A proline on a loop of the target, a serine O-acetyltransferase from Pseudomonadales, offers its ring at a site that runs from helices across to a series of strands. Facing it is a three-helix minibinder of 65 residues. All the structures and binding outcomes here come from computation, and none from measurement.

Target: MGPLIDRSILCRSSFWQALSSLLSAKLSIQTVSMDIWLECFADAHGPEAEEAAKDDLAATLLRDPAAENLLVPFLCYKGFHALQCHRVAHQLWNARRRTLARLLQSRVSEVFGVDIHPAVPVGRRVFIDHATGIVIGETASIGNDVSILQKVTLGGTGKEYGDRHPKIRDRAFIAAGATILGNIEIGFASTVGAGSVVLEPVPPYSTVVGVPARILCTNGL

Starting binder: MSKKEKVKEYVELYFEVQRYMGGIPNGEEKIKRFQELLNELIDEGYGEEMAKLFREASEEVKKEQ

In silico complex, binder last:
């Protein structure tokens, strides 16, 4: 049963339909029809959206040693689910359906414990592990091949206006409970240690840890 | 090192680094090595060969726990 279902999910044109049905059901509550969410996923459907979702699933399988097979992450991993919902919310936001995008953001937060502002661009092959407690502010950006663990905050430092949230570059690894504040760059292939409070830019290939975070090491350029 | 050996080392470090990042001497070297292996894993891509090696390494590490 599992291997057949796994092949059907990845190799068939029905992948988006399966994803859409699953997530729309999870986003629904007893008194609210899943039809609104099904429409959101249908409106977002396209070759690029479907490829991005498949890339994220593959990245989850190849970066999480606990994943046993393709089916468990597809059905059960709320980090993967929250990310796919966010990609839909981002498309709604860019299509100027902003109230609906914010409604989706709110529902995703309630169901998956992940609060990403719909304006946030997210690259390809992003791995969100454990997920619960993630908060990502409106002007943040997330690159390709980024890993983000539970309880990560990408926020502002105070009463800033405009572009005020962190920029996470490709291949960065943001460990559990890290708090990154301000319009600062977290460089290519850098690592932010668990529970760190990052208030300064992080150079590429660098590791920062602590409260406040300091450069622990740099893996040369 | 072989591709298989690097994948196994990544899996071993994955469980260690996430729990003990920063502040300890062994942690610094392990975080650096983990980052290098993560970059190499991403460079290799998400093909069928890598998926097989990854699953095999994951099972081996689970047995050693």
């Amino acid at each position: 049963m599992g291997p057949l279902i796994d092949r059907s999910i990845l190799c068939r044109s029905s992948f988006w339909q399966a994803l859409s049905s699953l997530l729309s059901a999870k986003l629904s509550i007893q008194t609210v029809s899943m039809d609104i969410w099904l429409e959101c996923f249908a409106d977002a459907h396209g070759p690029e959206a479907e490829e991005a979702a498949k890339d994220d699933l593959a990245a989850t399988l190849l970066r999480d040693p606990a994943a046993e097979n393709l089916l468990v992450p597809f059905l059960c991993y709320k980090g993967f689910h929250a990310l796919q919902c966010h990609r839909v919310a981002h498309q709604l936001w860019n299509a100027r359906r902003r109230t609906l995008a914010r409604l989706l953001q709110s529902r995703v937060s309630e169901v998956f414990g992940v609060d990403i502002h719909p304006a946030v661009p997210v690259g390809r092959r992003v791995f969100i592990d454990h997920a619960t407690g993630i908060v990502i502010g409106e002007t943040a950006s997330i690159g390709n091949d980024v890993s983000i663990l539970q309880k990560v905050t990408l926020g502002g430092t105070g009463k800033e206006y405009g572009d005020r949230h962190p920029k996470i570059r490709d291949r960065a690894f943001i460990a559990a409970g890290a708090t990154i504040l301000g319009n600062i760059e977290i460089g290519f292939a850098s690592t932010v240690g668990a529970g760190s409070v990052v208030l300064e830019p992080v150079p590429p290939y660098s590791t920062v840890v602590g409260v406040p975070a300091r450069i622990l090491c740099t893996n040369g350029l | 090192m072989s591709k298989k050996e690097k994948v196994k080392e990544y899996v071993e470090l994955y469980f260690e680094v996430q729990r003990y990042m920063g502040g300890i001497p062994n942690g610094e070297e392990k975080i650096k090595r983990f980052q290098e292996l993560l970059n190499e894993l991403i460079d290799e891509g998400y093909g069928e060969e890598m998926a097989k090696l990854f699953r095999e390494a994951s099972e081996e590490v689970k047995k050693e726990q």

That proline is the target's P65, initially touched by the binder's V11, Y14, F15, F54 and S58. Every substitution is made in the binder, on the best design so far.

Does N39D make a better or a worse binder?

Result: A worse one, by prediction. The binder's N39, in helix 2, makes a backbone hydrogen bond to the target's R171. Aspartate might seem a natural partner for arginine, yet the variant finds no reliable placement. A nearby opposite charge is apparently not enough.

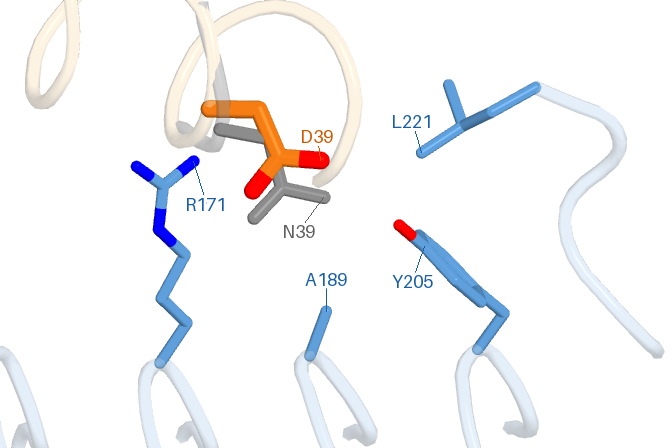
N39D near the target's R171, A189 and Y205, with the old side chain gray, the new one orange and target residues blue. The close-ups each come from a single predicted structure, whose polar contacts are dashed; the text follows the consensus of the predictions, so the two can differ.

Is I42P predicted to improve on the best design so far?

Result: No, it is a large step backward. The binder's I42 rests against the target's D145 and R171, and with proline the docking becomes uncertain. Proline lacks the backbone hydrogen a helix needs, so it probably distorts helix 2.

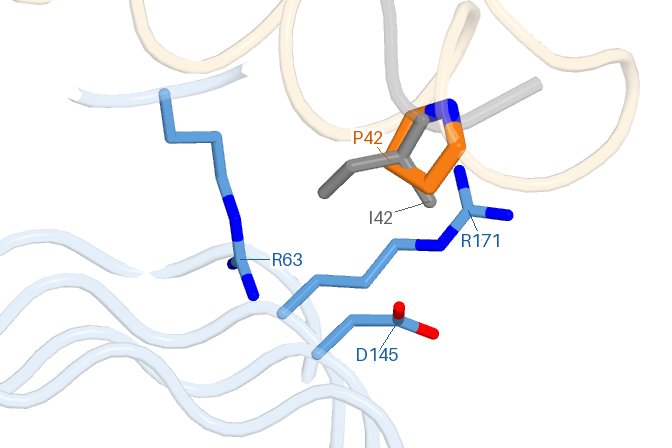
I42P, overlaid on the earlier pose, with the target's R63, D145 and R171.

Should we expect N39Y to bind better or worse?

Result: Much worse, in the prediction. Tyrosine replaces the asparagine bonded to the target's R171, and no convincing complex forms. With both charge and bulk faring poorly, this position seems to prefer a compact, neutral amide.

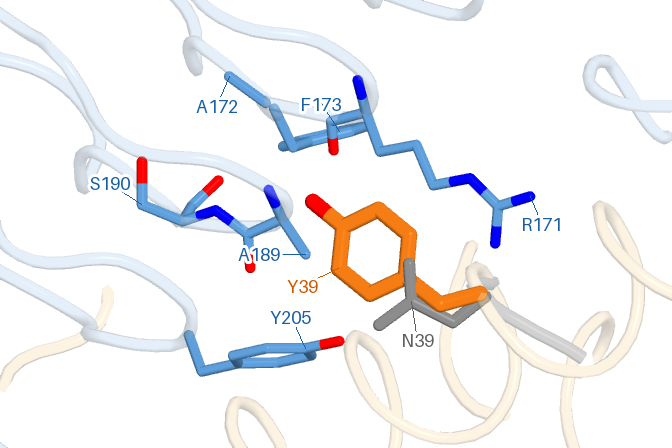
N39Y, overlaid on the earlier pose, near the target's R171, F173 and Y205.

Does Y14F damage binding?

Result: It does; predicted binding suffers. The binder's Y14, in helix 1, lies against the target's P65 and hydrogen-bonds to D129. Phenylalanine removes only the hydroxyl, yet the pose is no longer trustworthy, suggesting that this bond helps locate the helix.

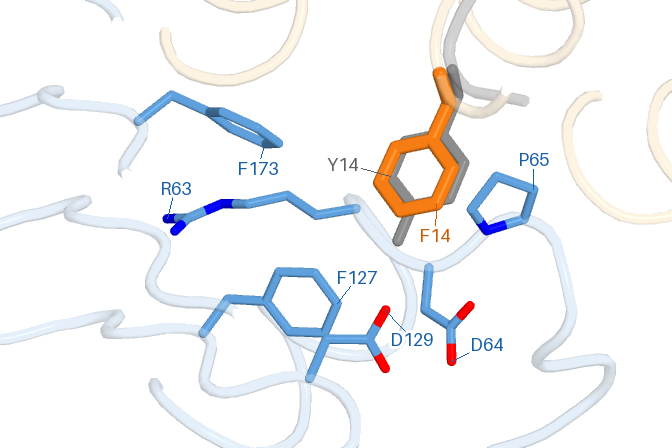
Y14F among the target's P65, F127, D129 and F173.

How do Q18N and N39A together alter the interaction?

Result: The modelled interaction is greatly diminished. The binder's Q18, in helix 1, had touched the target's L149, and N39 had bonded to R171. With both shortened, no dependable pose remains. Blame cannot be divided, though the outcome fits the earlier sensitivity of position 39.

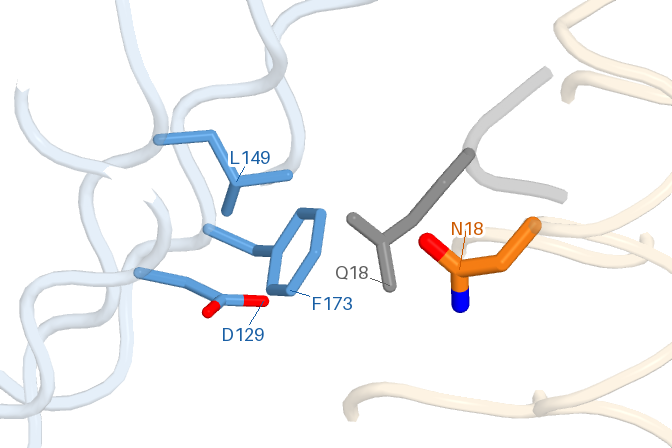
Q18N, overlaid on the earlier pose, with the target's D129, L149 and F173.

Does E12R reduce affinity for the target?

Result: No, predicted affinity increases, and E12R is carried forward. Neither side chain at this helix 1 position keeps contact with the target, and the binder's Y46 even loses its touch on the target's L62. The contacts do not explain the gain; a more favorable charge balance is one possibility.

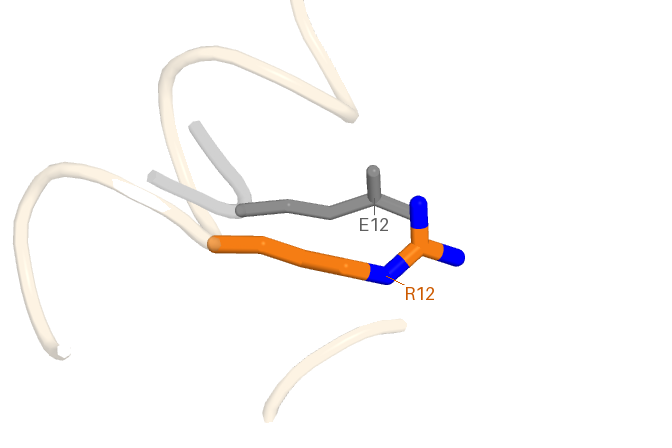
E12R, with no target residue close enough to draw.

Do E28R and D43W make a better or a worse binder?

Result: A far worse one, as computed. In helix 2, the binder's E28 had lain along the target's L216 and C217, while D43 formed a salt bridge with R171. The variant has no credible placement. Tryptophan cannot keep that bridge, but the charge reversal at 28 may contribute too.

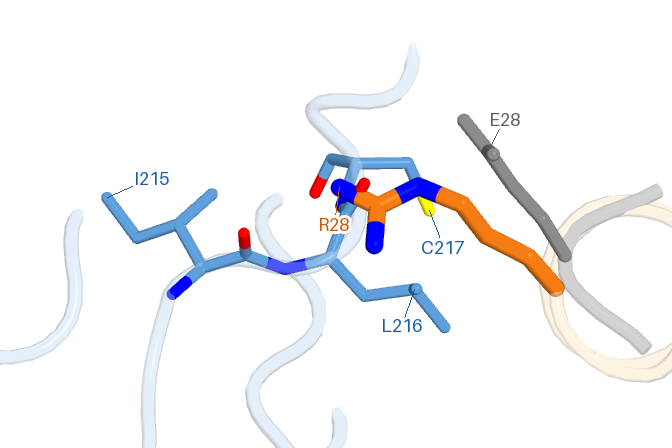
E28R, overlaid on the earlier pose, beside the target's I215, L216 and C217.

Is A51E an improvement on the best design so far?

Result: Yes, a predicted improvement, and it joins E12R. The alanine in helix 3 had no lasting target contact, whereas glutamate just reaches the target's L61. The binder's Y46 also picks up the target's L10. Extra reach may help seat this end of the binder, though the new direct contact is faint.

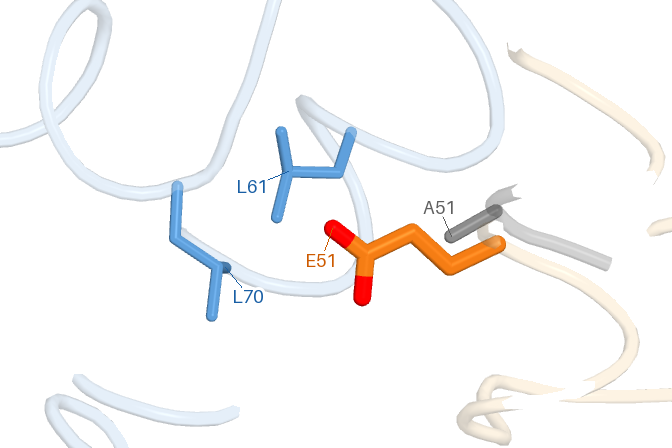
A51E with the target's L61 and L70.

Would a variant with V11N and F34A bind better or worse?

Result: Far worse; computed binding drops steeply. The binder's V11 had covered the target's P65, and F34 in helix 2 had met F173. Afterwards the docking is unresolved. Each substitution removes nonpolar surface from a ring, a plausible cost, but neither is tested alone.

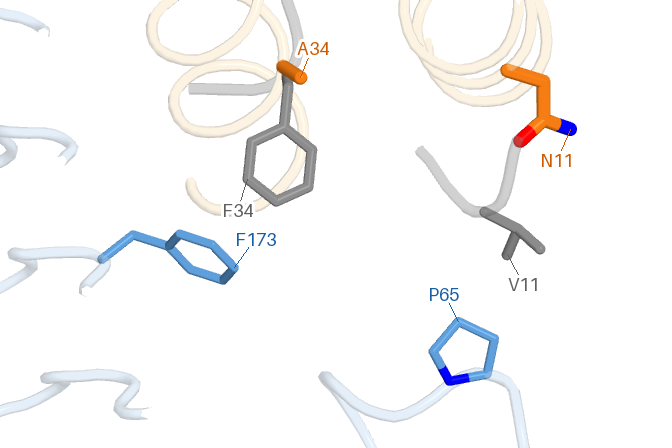
V11N and F34A, overlaid on the earlier pose, with the target's P65 and F173.

Do K32S and R55V damage binding?

Result: They do; predicted binding suffers badly. At binder position 32, serine exchanges lysine's contact with the target's C217 for a hydrogen bond to N219. In helix 3, R55 had hydrogen-bonded to the backbone of the target's L61, D64 and A67, and valine holds no contact at all. The binder's S58 also leaves P65. Losing arginine's long, hydrogen-donating side chain is a likely cause, though this round cannot isolate it.

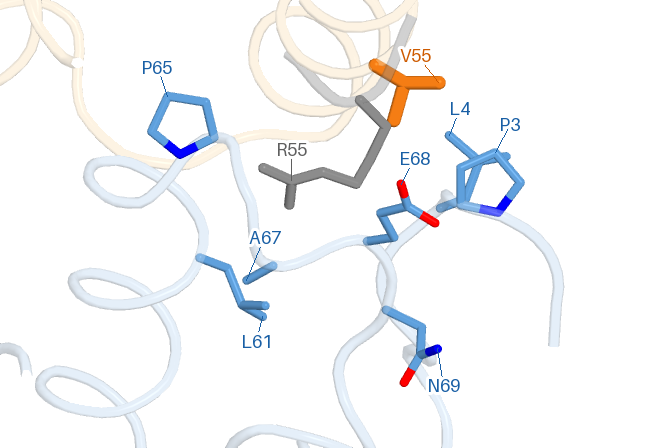
R55V near the target's L61, P65, A67 and E68.

How does M50V alter the interaction?

Result: It is sharply diminished in the prediction. The binder's M50, in helix 3, nestles against the target's L62, which the shorter valine only grazes. The binder's R55 loses its hydrogen bonds to the target backbone as well. Methionine's flexible reach may hold this whole helix in position.

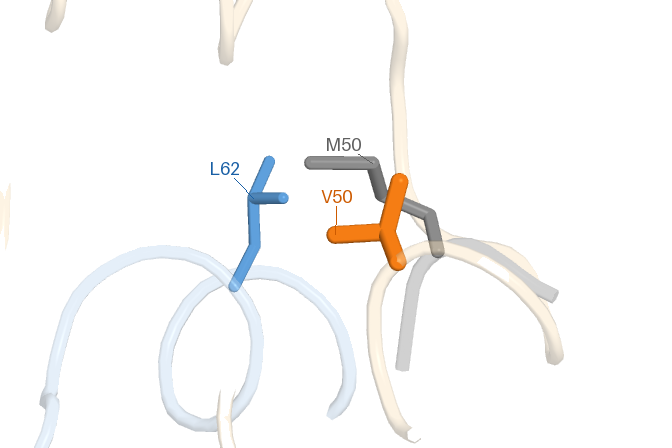
M50V beside the target's L62.

Does Q18A reduce affinity?

Result: No, predicted affinity is about steady, and Q18 stays. Glutamine leans on the target's L149, while alanine brushes L149, F173, A175, A176 and A194. The amide seems dispensable. This points toward N39A in the earlier pairing, although asparagine at 18 need not behave like alanine.

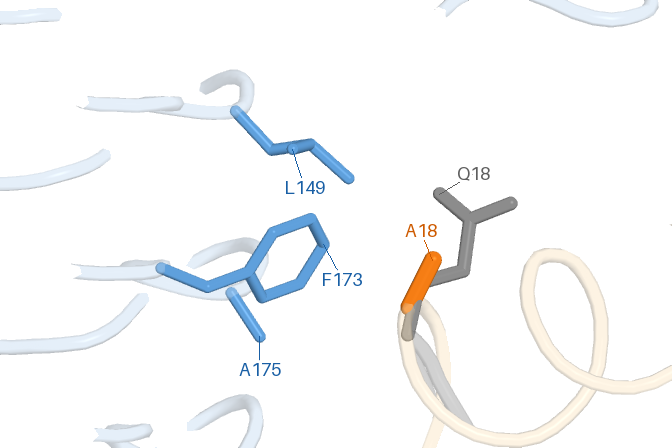
Q18A with the target's L149, F173 and A175.

Do F15G and S58V make a better or a worse binder?

Result: A better one, by prediction, and both are kept. Glycine gives up the contact that the binder's F15 had with the target's P65, while valine at 58, in helix 3, touches that ring as serine did. The binder's Y10 gains packing against the target's R63, and F54 and R55 shed some contacts. Nonpolar valine plausibly suits proline better, but the credit belongs to the pair.

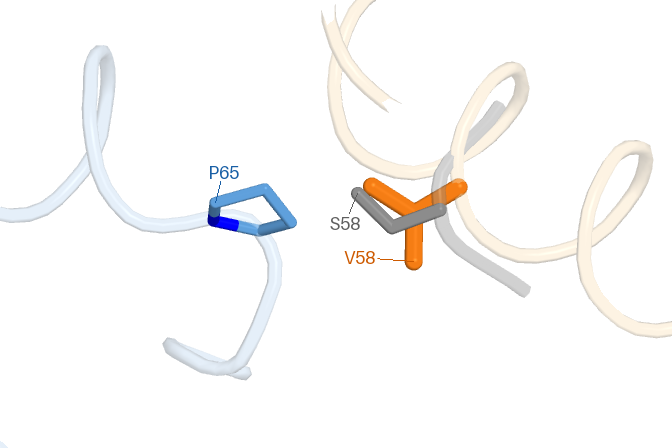
S58V against the target's P65.

Is Q35R an improvement on the best design so far?

Result: No, it is a predicted step backward. The binder's Q35, in helix 2, hydrogen-bonds to the target's T191 and T207. Arginine bonds instead to the backbone of R171 and A189 and touches N219. These new bonds apparently cannot replace an amide sized to meet the threonines.

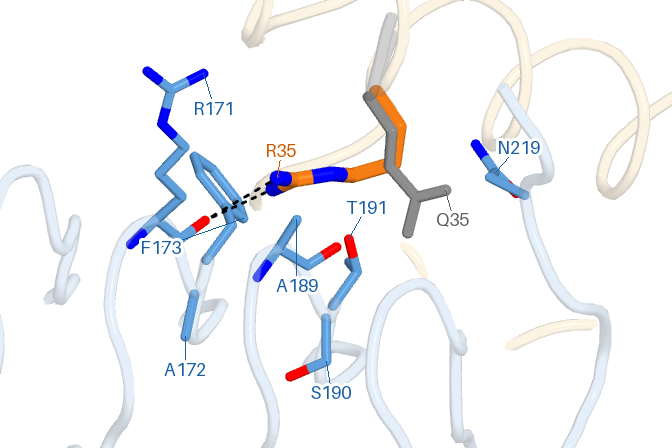
Q35R among the target's R171, A189, T191 and N219.

Should we expect Y20H with L41F to bind better or worse?

Result: Far worse, as modelled. The binder's Y20, in a loop, lies against the target's V209 and L216 and shares a backbone-to-backbone hydrogen bond with A194. Histidine keeps none of this. In helix 2, phenylalanine at 41 skims the target's L62 just as leucine did. The binder's M21 gains contacts, but Y10 loses the target's R63 and Y14 loses F127. The smaller, more polar ring at 20 is the likelier cause, although L41F could shift the helices.

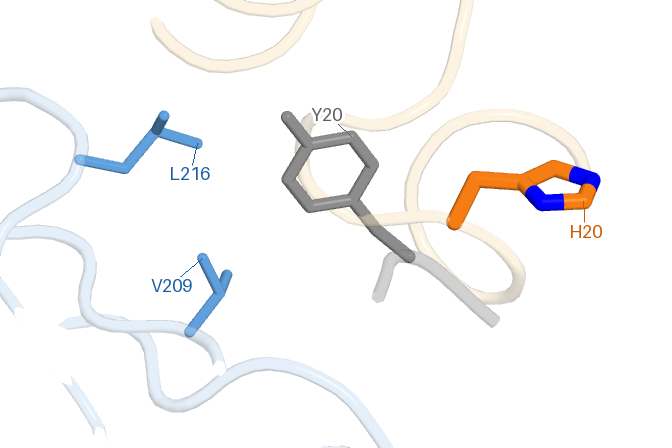
Y20H beside the target's V209 and L216.

Does Y14A damage binding?

Result: It does, severely, in the prediction. By now the binder's Y14 touches the target's P65, F127 and F173 while bonding to D129. Alanine leaves the complex without a settled arrangement. Since phenylalanine cost less in its round, both ring and hydroxyl appear to contribute.

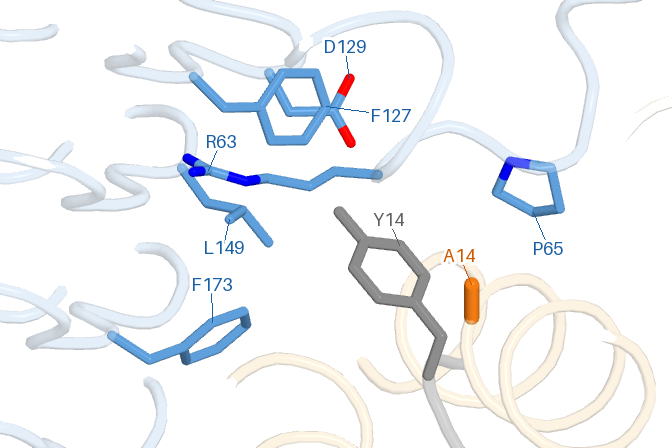
Y14A among the target's P65, F127, D129 and F173.

How do E28D and E51D alter the interaction?

Result: The computed interaction is diminished. Both binder side chains keep their charge but lose a carbon. D28 still meets the target's L216 and C217, whereas D51 only grazes L61, against which E51 had come to rest. A few contacts appear elsewhere without making up the loss. Reach at 51 may matter, but aspartate also favors helices less at either position.

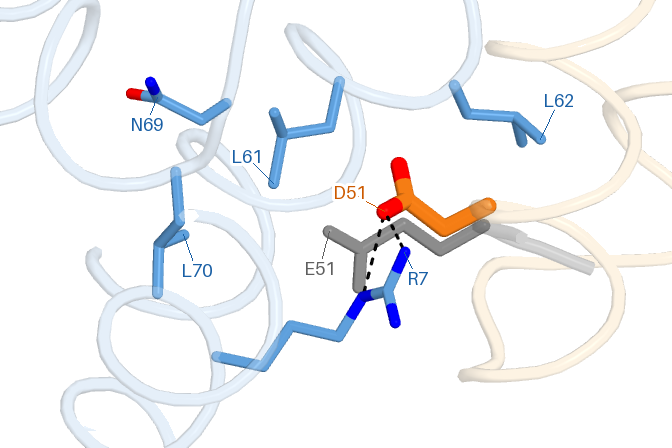
E51D near the target's R7, L61 and L62.

The best design overall carries E12R, F15G, A51E and S58V. It is predicted to bind far better than the start, with a confidently modelled interface.

Final binder: MSKKEKVKEYVRLYGEVQRYMGGIPNGEEKIKRFQELLNELIDEGYGEEMEKLFREAVEEVKKEQ

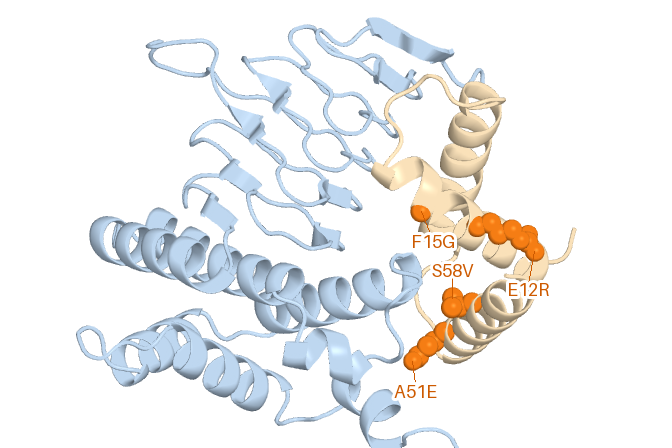
The final complex, with the target pale blue, the binder pale orange and the side chains that differ from the start as orange spheres.

What does this target want from a binder? The predictions favor a tyrosine at binder position 14, with its ring among the target's P65, F127 and F173 and its hydroxyl on D129. Along helix 2 they favor glutamine at 35 for the target's T191 and T207, and asparagine at 39 and isoleucine at 42 beside R171. In helix 3 they favor reach: methionine at 50 for the target's L62 and glutamate at 51 for L61. Arginine at 12 is favored without any steady contact.

Evidence from paired substitutions is less certain. It supports the binder's V11 and V58 around the target's P65, F34 against F173, Y20 against V209 and L216, and D43 opposite R171. It also supports keeping R55, although that residue has no steady contact in the final model. Position 18 tolerates alanine, and position 15 can give up its ring when 58 is valine.

The predictions argue against proline in helix 2, aspartate or tyrosine at 39, arginine at 35, and trimming the side chain at 14 or 50.